Mutating a minibinder against Legionella jordanis CbpM

The target was the putative chaperone-modulator protein CbpM from Legionella jordanis.

Target sequence: MTRENKESGVLEGEDFFYLSLQQVSCSFGVSEKIIFDILDEGIVETQFNENKELQFDSEAIGRIRMVLRLHQDLGVNFPGAALALQLLQEIERLENLLSQK

Starting binder sequence: SNKDKKDKLFKRMLKKAENIEKILKESGLLSEEAEGILGFIKDAIKDRDVDSVEGFLEVLAEEVKDNEEVQKVIAEIQELAAEAKQ

Predicted structure:
Amino acid sequence: MTRENKESGVLEGEDFFYLSLQQVSCSFGVSEKIIFDILDEGIVETQFNENKELQFDSEAIGRIRMVLRLHQDLGVNFPGAALALQLLQEIERLENLLSQK
Amino acid sequence: SNKDKKDKLFKRMLKKAENIEKILKESGLLSEEAEGILGFIKDAIKDRDVDSVEGFLEVLAEEVKDNEEVQKVIAEIQELAAEAKQ
Repeated sequence: MTRENKESGVLEGEDFFYLSLQQVSCSFGVSEKIIFDILDEGIVETQFNENKELQFDSEAIGRIRMVLRLHQDLGVNFPGAALALQLLQEIERLENLLSQK
Repeated sequence: SNKDKKDKLFKRMLKKAENIEKILKESGLLSEEAEGILGFIKDAIKDRDVDSVEGFLEVLAEEVKDNEEVQKVIAEIQELAAEAKQ
């Protein structure tokens, strides 16, 4: 019977995907100021790496992209896009509750 | 029509993005970062979001800067993206 080595060893690497502020700004073609304006709406929790630099996981990047697309497609300002995102998430939550009960 | 021409460009971009993923996966070089960035590239292509395609491609190019084969495919997608903006 072969014993698994996984439990006795240290796992290497992180499973998390992160981009820096500069990478997010570059990816969306917007200034860092615009990213900060979106962050001020509170739709993502700010995260910092070990060097106290902003980092963004996949969920944060996706939410920022959604805000930018809502702004572009609907012509709403960032507060309006953030509200729309929040309402869409609440609708999903309520739909899930209804399907379970 | 111009709509049909752009549809072909985005389909070619998507196929090339999938090829990048295949190349990296088969060589054992598909990091979590590259995979995540490629995911956003493919989503942006599907949404016809050329600016995001270009931006994420630049981030991907730096992430995999030592892979000449992938750099060539990235450049091909960049050319298609530039054509789609015209």

Structures and outcomes were computed rather than measured, with each mutation's effect inferred from how a prediction model rated the interface.

Trial 1 made D43E and A44Q in helix 2 of the starting binder, which served as the reference. Predicted binding was essentially unchanged. Position 43 still only grazed target R65, while Q44 packed against that arginine more fully than alanine had. Binder D49 lost its salt bridge to the same arginine, so gain and loss may have cancelled. Neither mutation was kept.

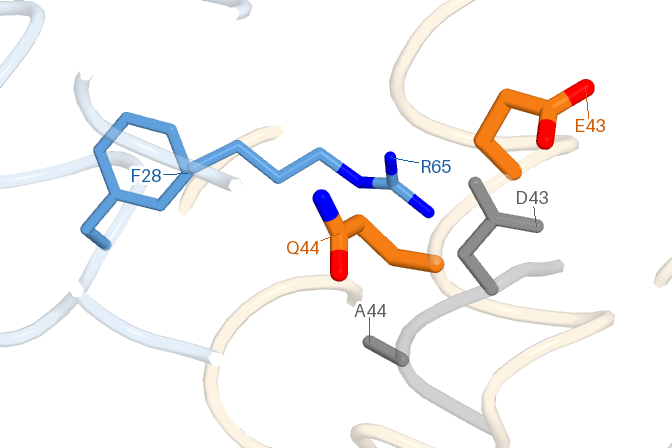
A44Q and D43E near target F28 and R65, with old side chains gray, new ones orange and target residues blue. Dashes in these pictures mark polar contacts in a single prediction; the text follows the consensus of the predictions, so the two can differ.

Trial 2 combined E33P, F40Y, D47E and F56H, and the calculation strongly disfavored it. In the reference, binder F40 lay against target F17, S58, I61 and G62, and binder F56 against target S27, F28 and I61. The variant could not be placed reliably. More polar rings on these largely nonpolar patches, or a proline in helix 2, could have been responsible.

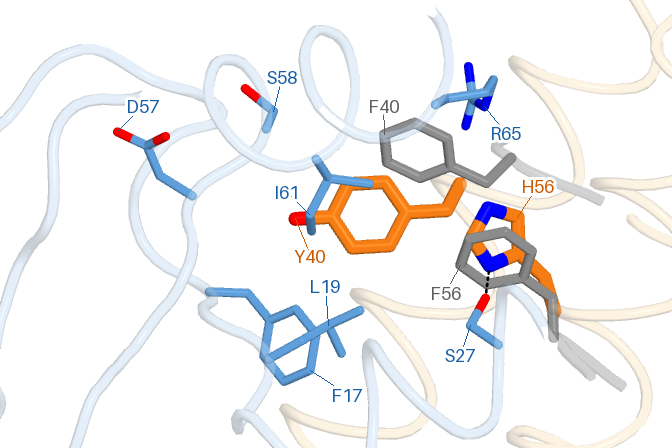
F40Y and F56H with target F17, L19, S27, S58 and I61.

Trial 3 tried I37R and E58N. Predicted binding was greatly reduced. Binder I37 had touched target F17 and L19, and binder E58 had touched target C26. No dependable binding mode emerged. A charge beside two hydrophobic side chains was a plausible cause, although I37R was not tested alone.

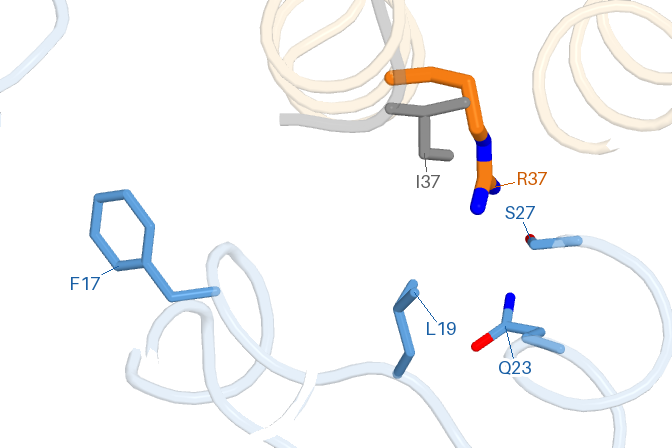
I37R with target F17, L19, Q23 and S27.

Trial 4 made the single mutation E33K in helix 2, and predicted binding improved greatly. Like the glutamate, the lysine rested on target F17, but it also hydrogen bonded to target Q23. Its long aliphatic stem and terminal amine probably suited this pairing of a ring and a polar group. Elsewhere, binder D49 gained packing and a salt bridge with target R69, while binder I37 lost its packing against target F17. This became the reference.

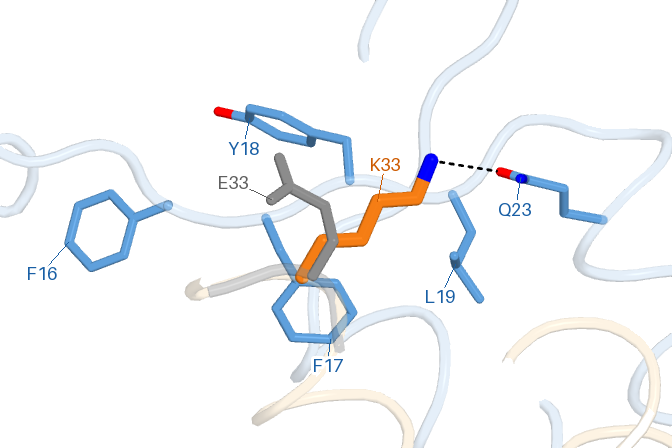
E33K with target F16, F17, Y18, L19 and Q23.

Trial 5 introduced F56R in helix 3, which was heavily disfavored by the calculation. The phenylalanine had covered target S27, F28 and I61, and with arginine the model found no convincing arrangement of the complex. As the only mutation, it suggested that this patch needed a nonpolar partner.

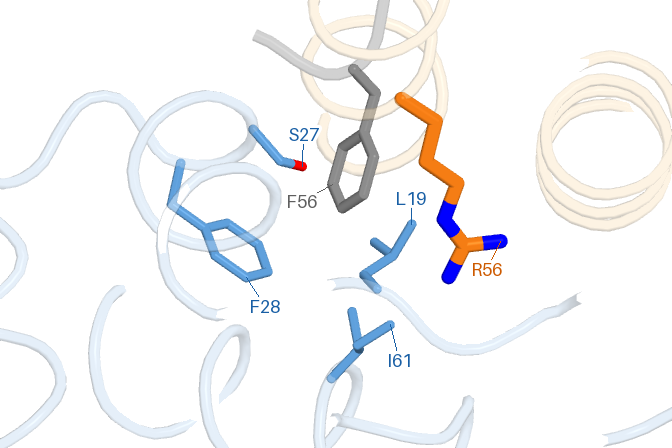
F56R with target L19, S27, F28 and I61.

Trial 6 brought together D4E, E26D, K33A and E35K. Predicted binding fell sharply. Alanine at 33 hardly reached target F17 and could not make the hydrogen bond to target Q23. The other mutated positions had no persistent target contact before or after, which made the loss of K33 the likeliest explanation, though not a proven one.

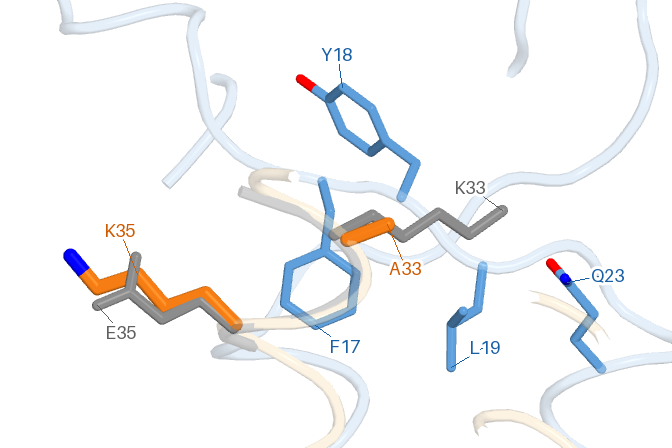
K33A and E35K with target F17, Y18, L19 and Q23.

Trial 7 paired F40W with E58D, giving a large reduction in predicted binding. The tryptophan retained target F17, S58 and I61, reached L19 and hydrogen bonded to S58, but no longer sat against G62. Binder I37 lost its packing with target L19, perhaps crowded out by the larger ring. Binder position 58 only brushed target C26 in either form.

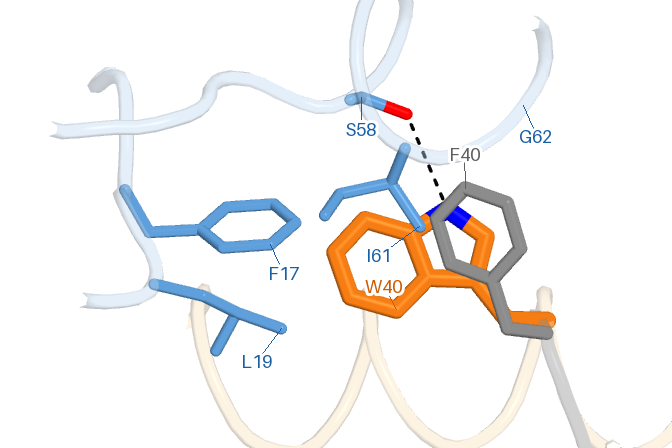
F40W with target F17, L19, S58, I61 and G62.

Trial 8 made E32A, I37W, D47E and D49V, a set the calculation strongly disfavored. Binder E32 had hydrogen bonded to the backbone of target F16, and binder I37 had contacted target L19. Both binder aspartates had paired with target R65, and D49 also with target R69. The new complex was too uncertain to show which change mattered.

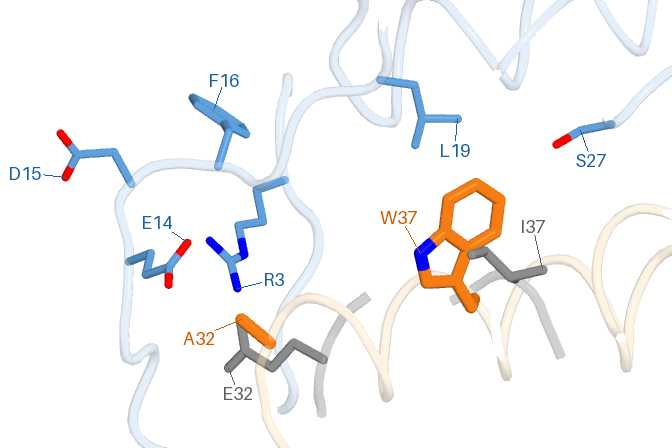
E32A and I37W with target E14, D15, F16, L19 and S27.

Trial 9 tested D43A, A44N, D49Q and G55S. Predicted binding was much reduced. Binder A43 and S55 gained hydrogen bonds to target R65 and C26, respectively, but Q49 in the binder's loop lost the salt bridges to target R65 and R69. Binder K33, I37 and F56 also lost their respective contacts with target Q23, L19 and I61. The new bonds apparently could not offset such widespread losses.

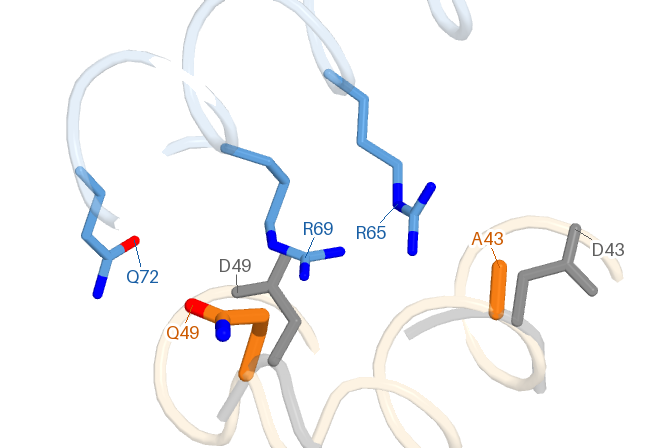
D49Q and D43A with target R65, R69 and Q72.

Trial 10 introduced E32P and D51K, and predicted binding improved. The proline gave up a hydrogen bond to the backbone of target F16 and only skimmed that loop. In helix 3, K51 packed against target G29 and hydrogen bonded to its backbone, where aspartate had made only marginal target contacts. Target R65 gained a backbone hydrogen bond with binder D43 and lost its salt bridge to binder D49. The lysine's reach may have helped, or proline may have stiffened the start of helix 2. Both mutations entered the reference.

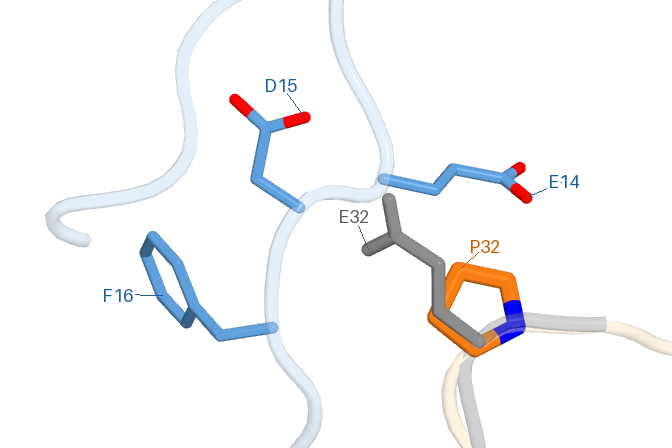
E32P with target E14, D15 and F16.

Trial 11, I37V with F56M, left predicted binding about the same. The shorter valine only grazed target F17 and L19, while methionine held on to target S27 and F28 but not I61. Binder S52 picked up target F28 and binder D49 regained its salt bridge to target R65, possibly compensating. The reference was retained.

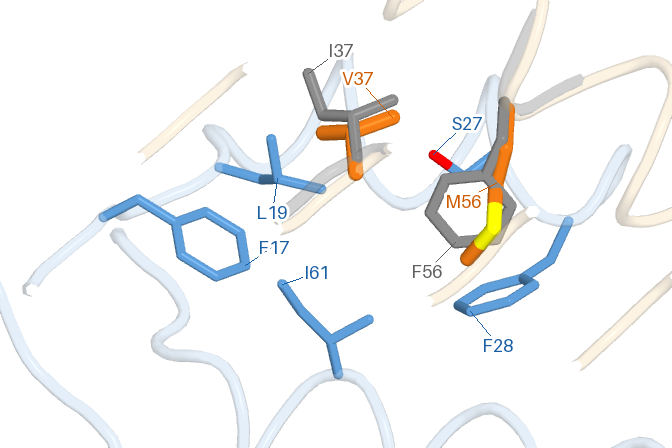
F56M and I37V with target F17, L19, S27, F28 and I61.

Trial 12 made K46R in helix 2, with no appreciable effect on predicted binding. Neither side chain made lasting contact with the target, and the charge was conserved. The reference stayed as it was.

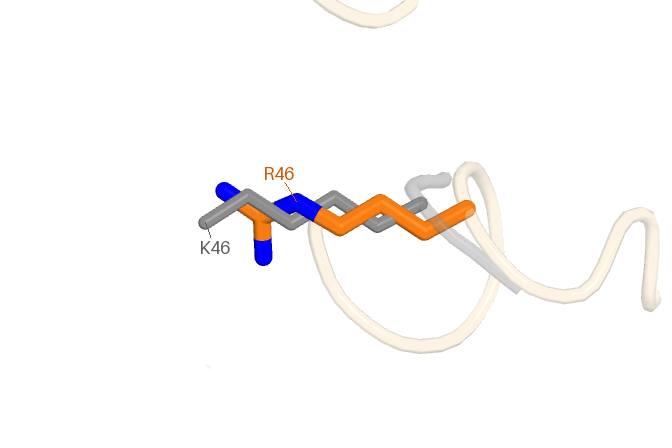
K46R, with no target residue near enough to draw.

Trial 13 combined D47E, D49F, F56H and E58D. The calculation disfavored it by a wide margin. Binder E47 preserved the salt bridges to target R65 and R69, and binder F49 packed against both. H56 hydrogen bonded to target S27 but lost target F28 and I61, while binder F40 slipped off target G62. Lost hydrophobic packing was a reasonable reading, consistent with F56R, though the other mutations may have contributed.

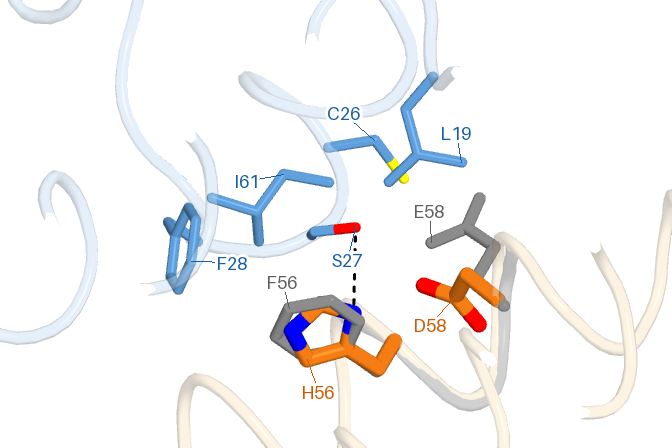
F56H and E58D with target L19, C26, S27, F28 and I61.

Trial 14 tried D4A in helix 1. Predicted binding was effectively unchanged, in keeping with a position that engaged the target with neither side chain. It was not carried forward.

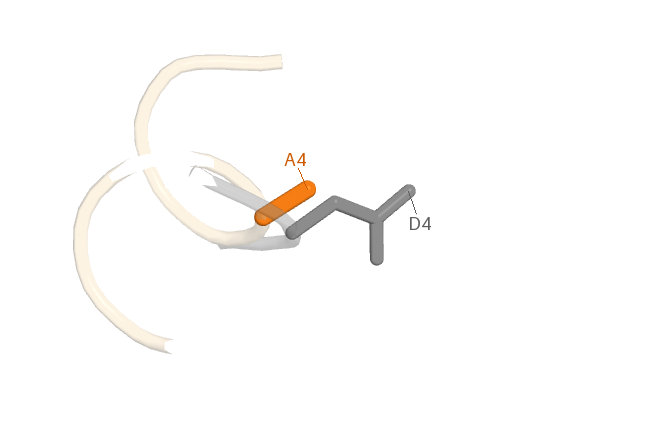
D4A, with no target residue within drawing range.

Trial 15 introduced A44G in helix 2, and the calculation showed no real preference. Both residues sat at the fringe of target R65, and binder F40 gained packing against that arginine. The methyl group seemed dispensable, but the reference kept its alanine.

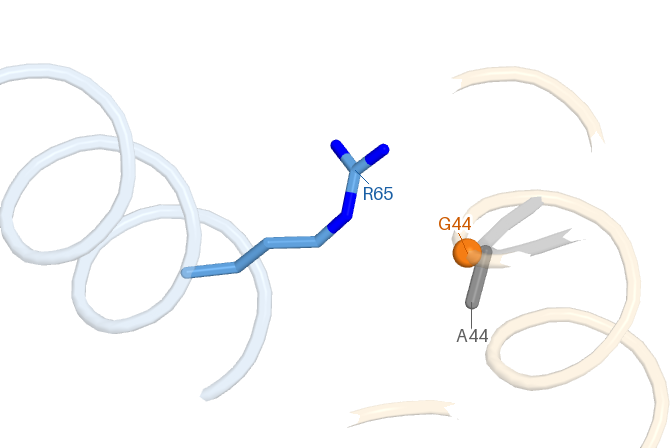
A44G with target R65.

Trial 16 made F40R, which greatly reduced predicted binding. The phenylalanine had spanned target F17 in a loop and target S58, I61 and G62 in a helix. With arginine, no trustworthy pose remained. A charged group was probably a poor substitute for a flat hydrophobic ring on this surface.

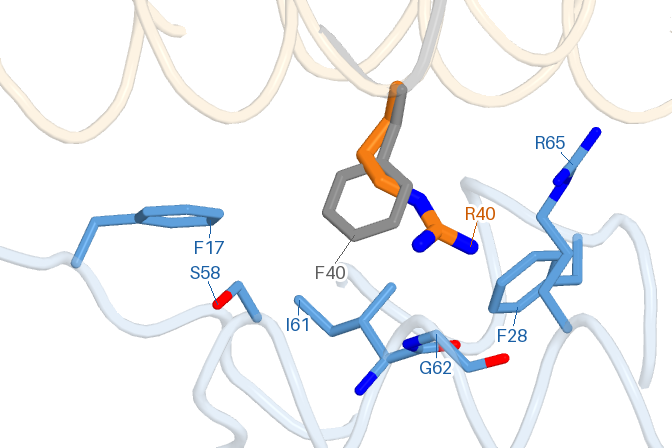
F40R laid onto the earlier design's pose, with target F17, F28, S58, I61, G62 and R65.

Trial 17 changed helix 2 with E35K, L38I, D43L and K46R, and was favored by the calculation. Binder D43 had made a backbone hydrogen bond with target R65, whereas leucine packed against that residue, presumably along its aliphatic stem. The other mutated positions had no stable target contacts, and binder K51 lost its hydrogen bond to target G29. K46R alone had been neutral and D43L was the most direct candidate, but indirect effects could not be excluded. All four entered the reference.

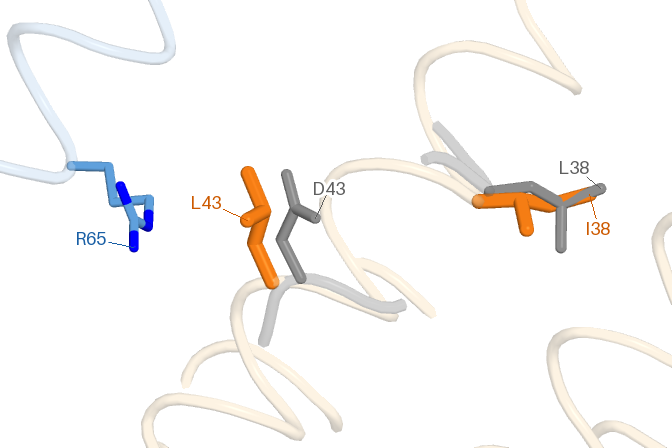
D43L and L38I with target R65.

Trial 18 tested D47E, and predicted binding stayed about level. Aspartate had formed salt bridges with target R65 and R69, while the longer glutamate kept only the one to R65. Either acid appeared adequate, and the reference kept D47.

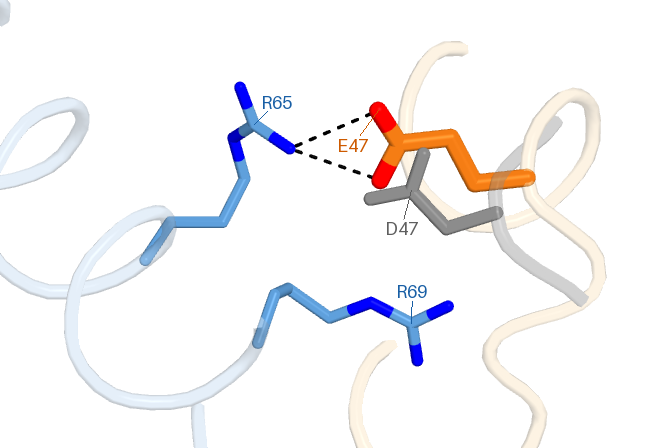
D47E with target R65 and R69.

The best design overall came from trial 17. It carried E32P, E33K, E35K, L38I, D43L, K46R and D51K, with a confidently modelled interface and predicted binding greatly improved over the start.

Final binder sequence: SNKDKKDKLFKRMLKKAENIEKILKESGLLSPKAKGIIGFIKLAIRDRDVKSVEGFLEVLAEEVKDNEEVQKVIAEIQELAAEAKQ

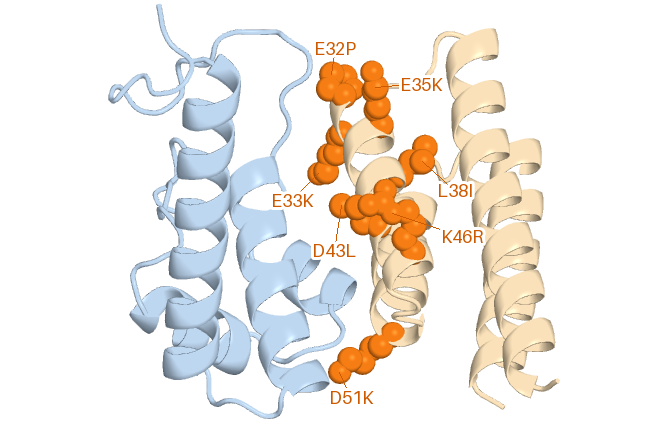
The whole final complex, with the target pale blue, the binder pale orange and side chains that differ from the start as orange spheres.

Taken together, the predictions favored a hydrophobic center presented by binder helices 2 and 3. Binder F40 covered target F17, S58, I61 and G62, and binder F56 covered target S27, F28 and I61. Beside them, binder I37 met target L19 and binder V59 met target Q23, C26 and S27. Valine at 37 and methionine at 56 were tolerated together.

Around that center, the clearest predicted gain was lysine at binder position 33, lying across target F17 and bonding to target Q23. Favored designs also kept an acid at 47 facing target R65 and R69. Lysine at 51 against target G29 and leucine at 43 against target R65 each belonged to a favored combination, though neither was isolated.

The predictions argued most directly against arginine at binder position 40 or 56. Tyrosine or tryptophan at 40, histidine at 56, arginine or tryptophan at 37, alanine or proline at 33, and loss of the acid at 49 also looked worth avoiding, with the caveat that each appeared only alongside other mutations.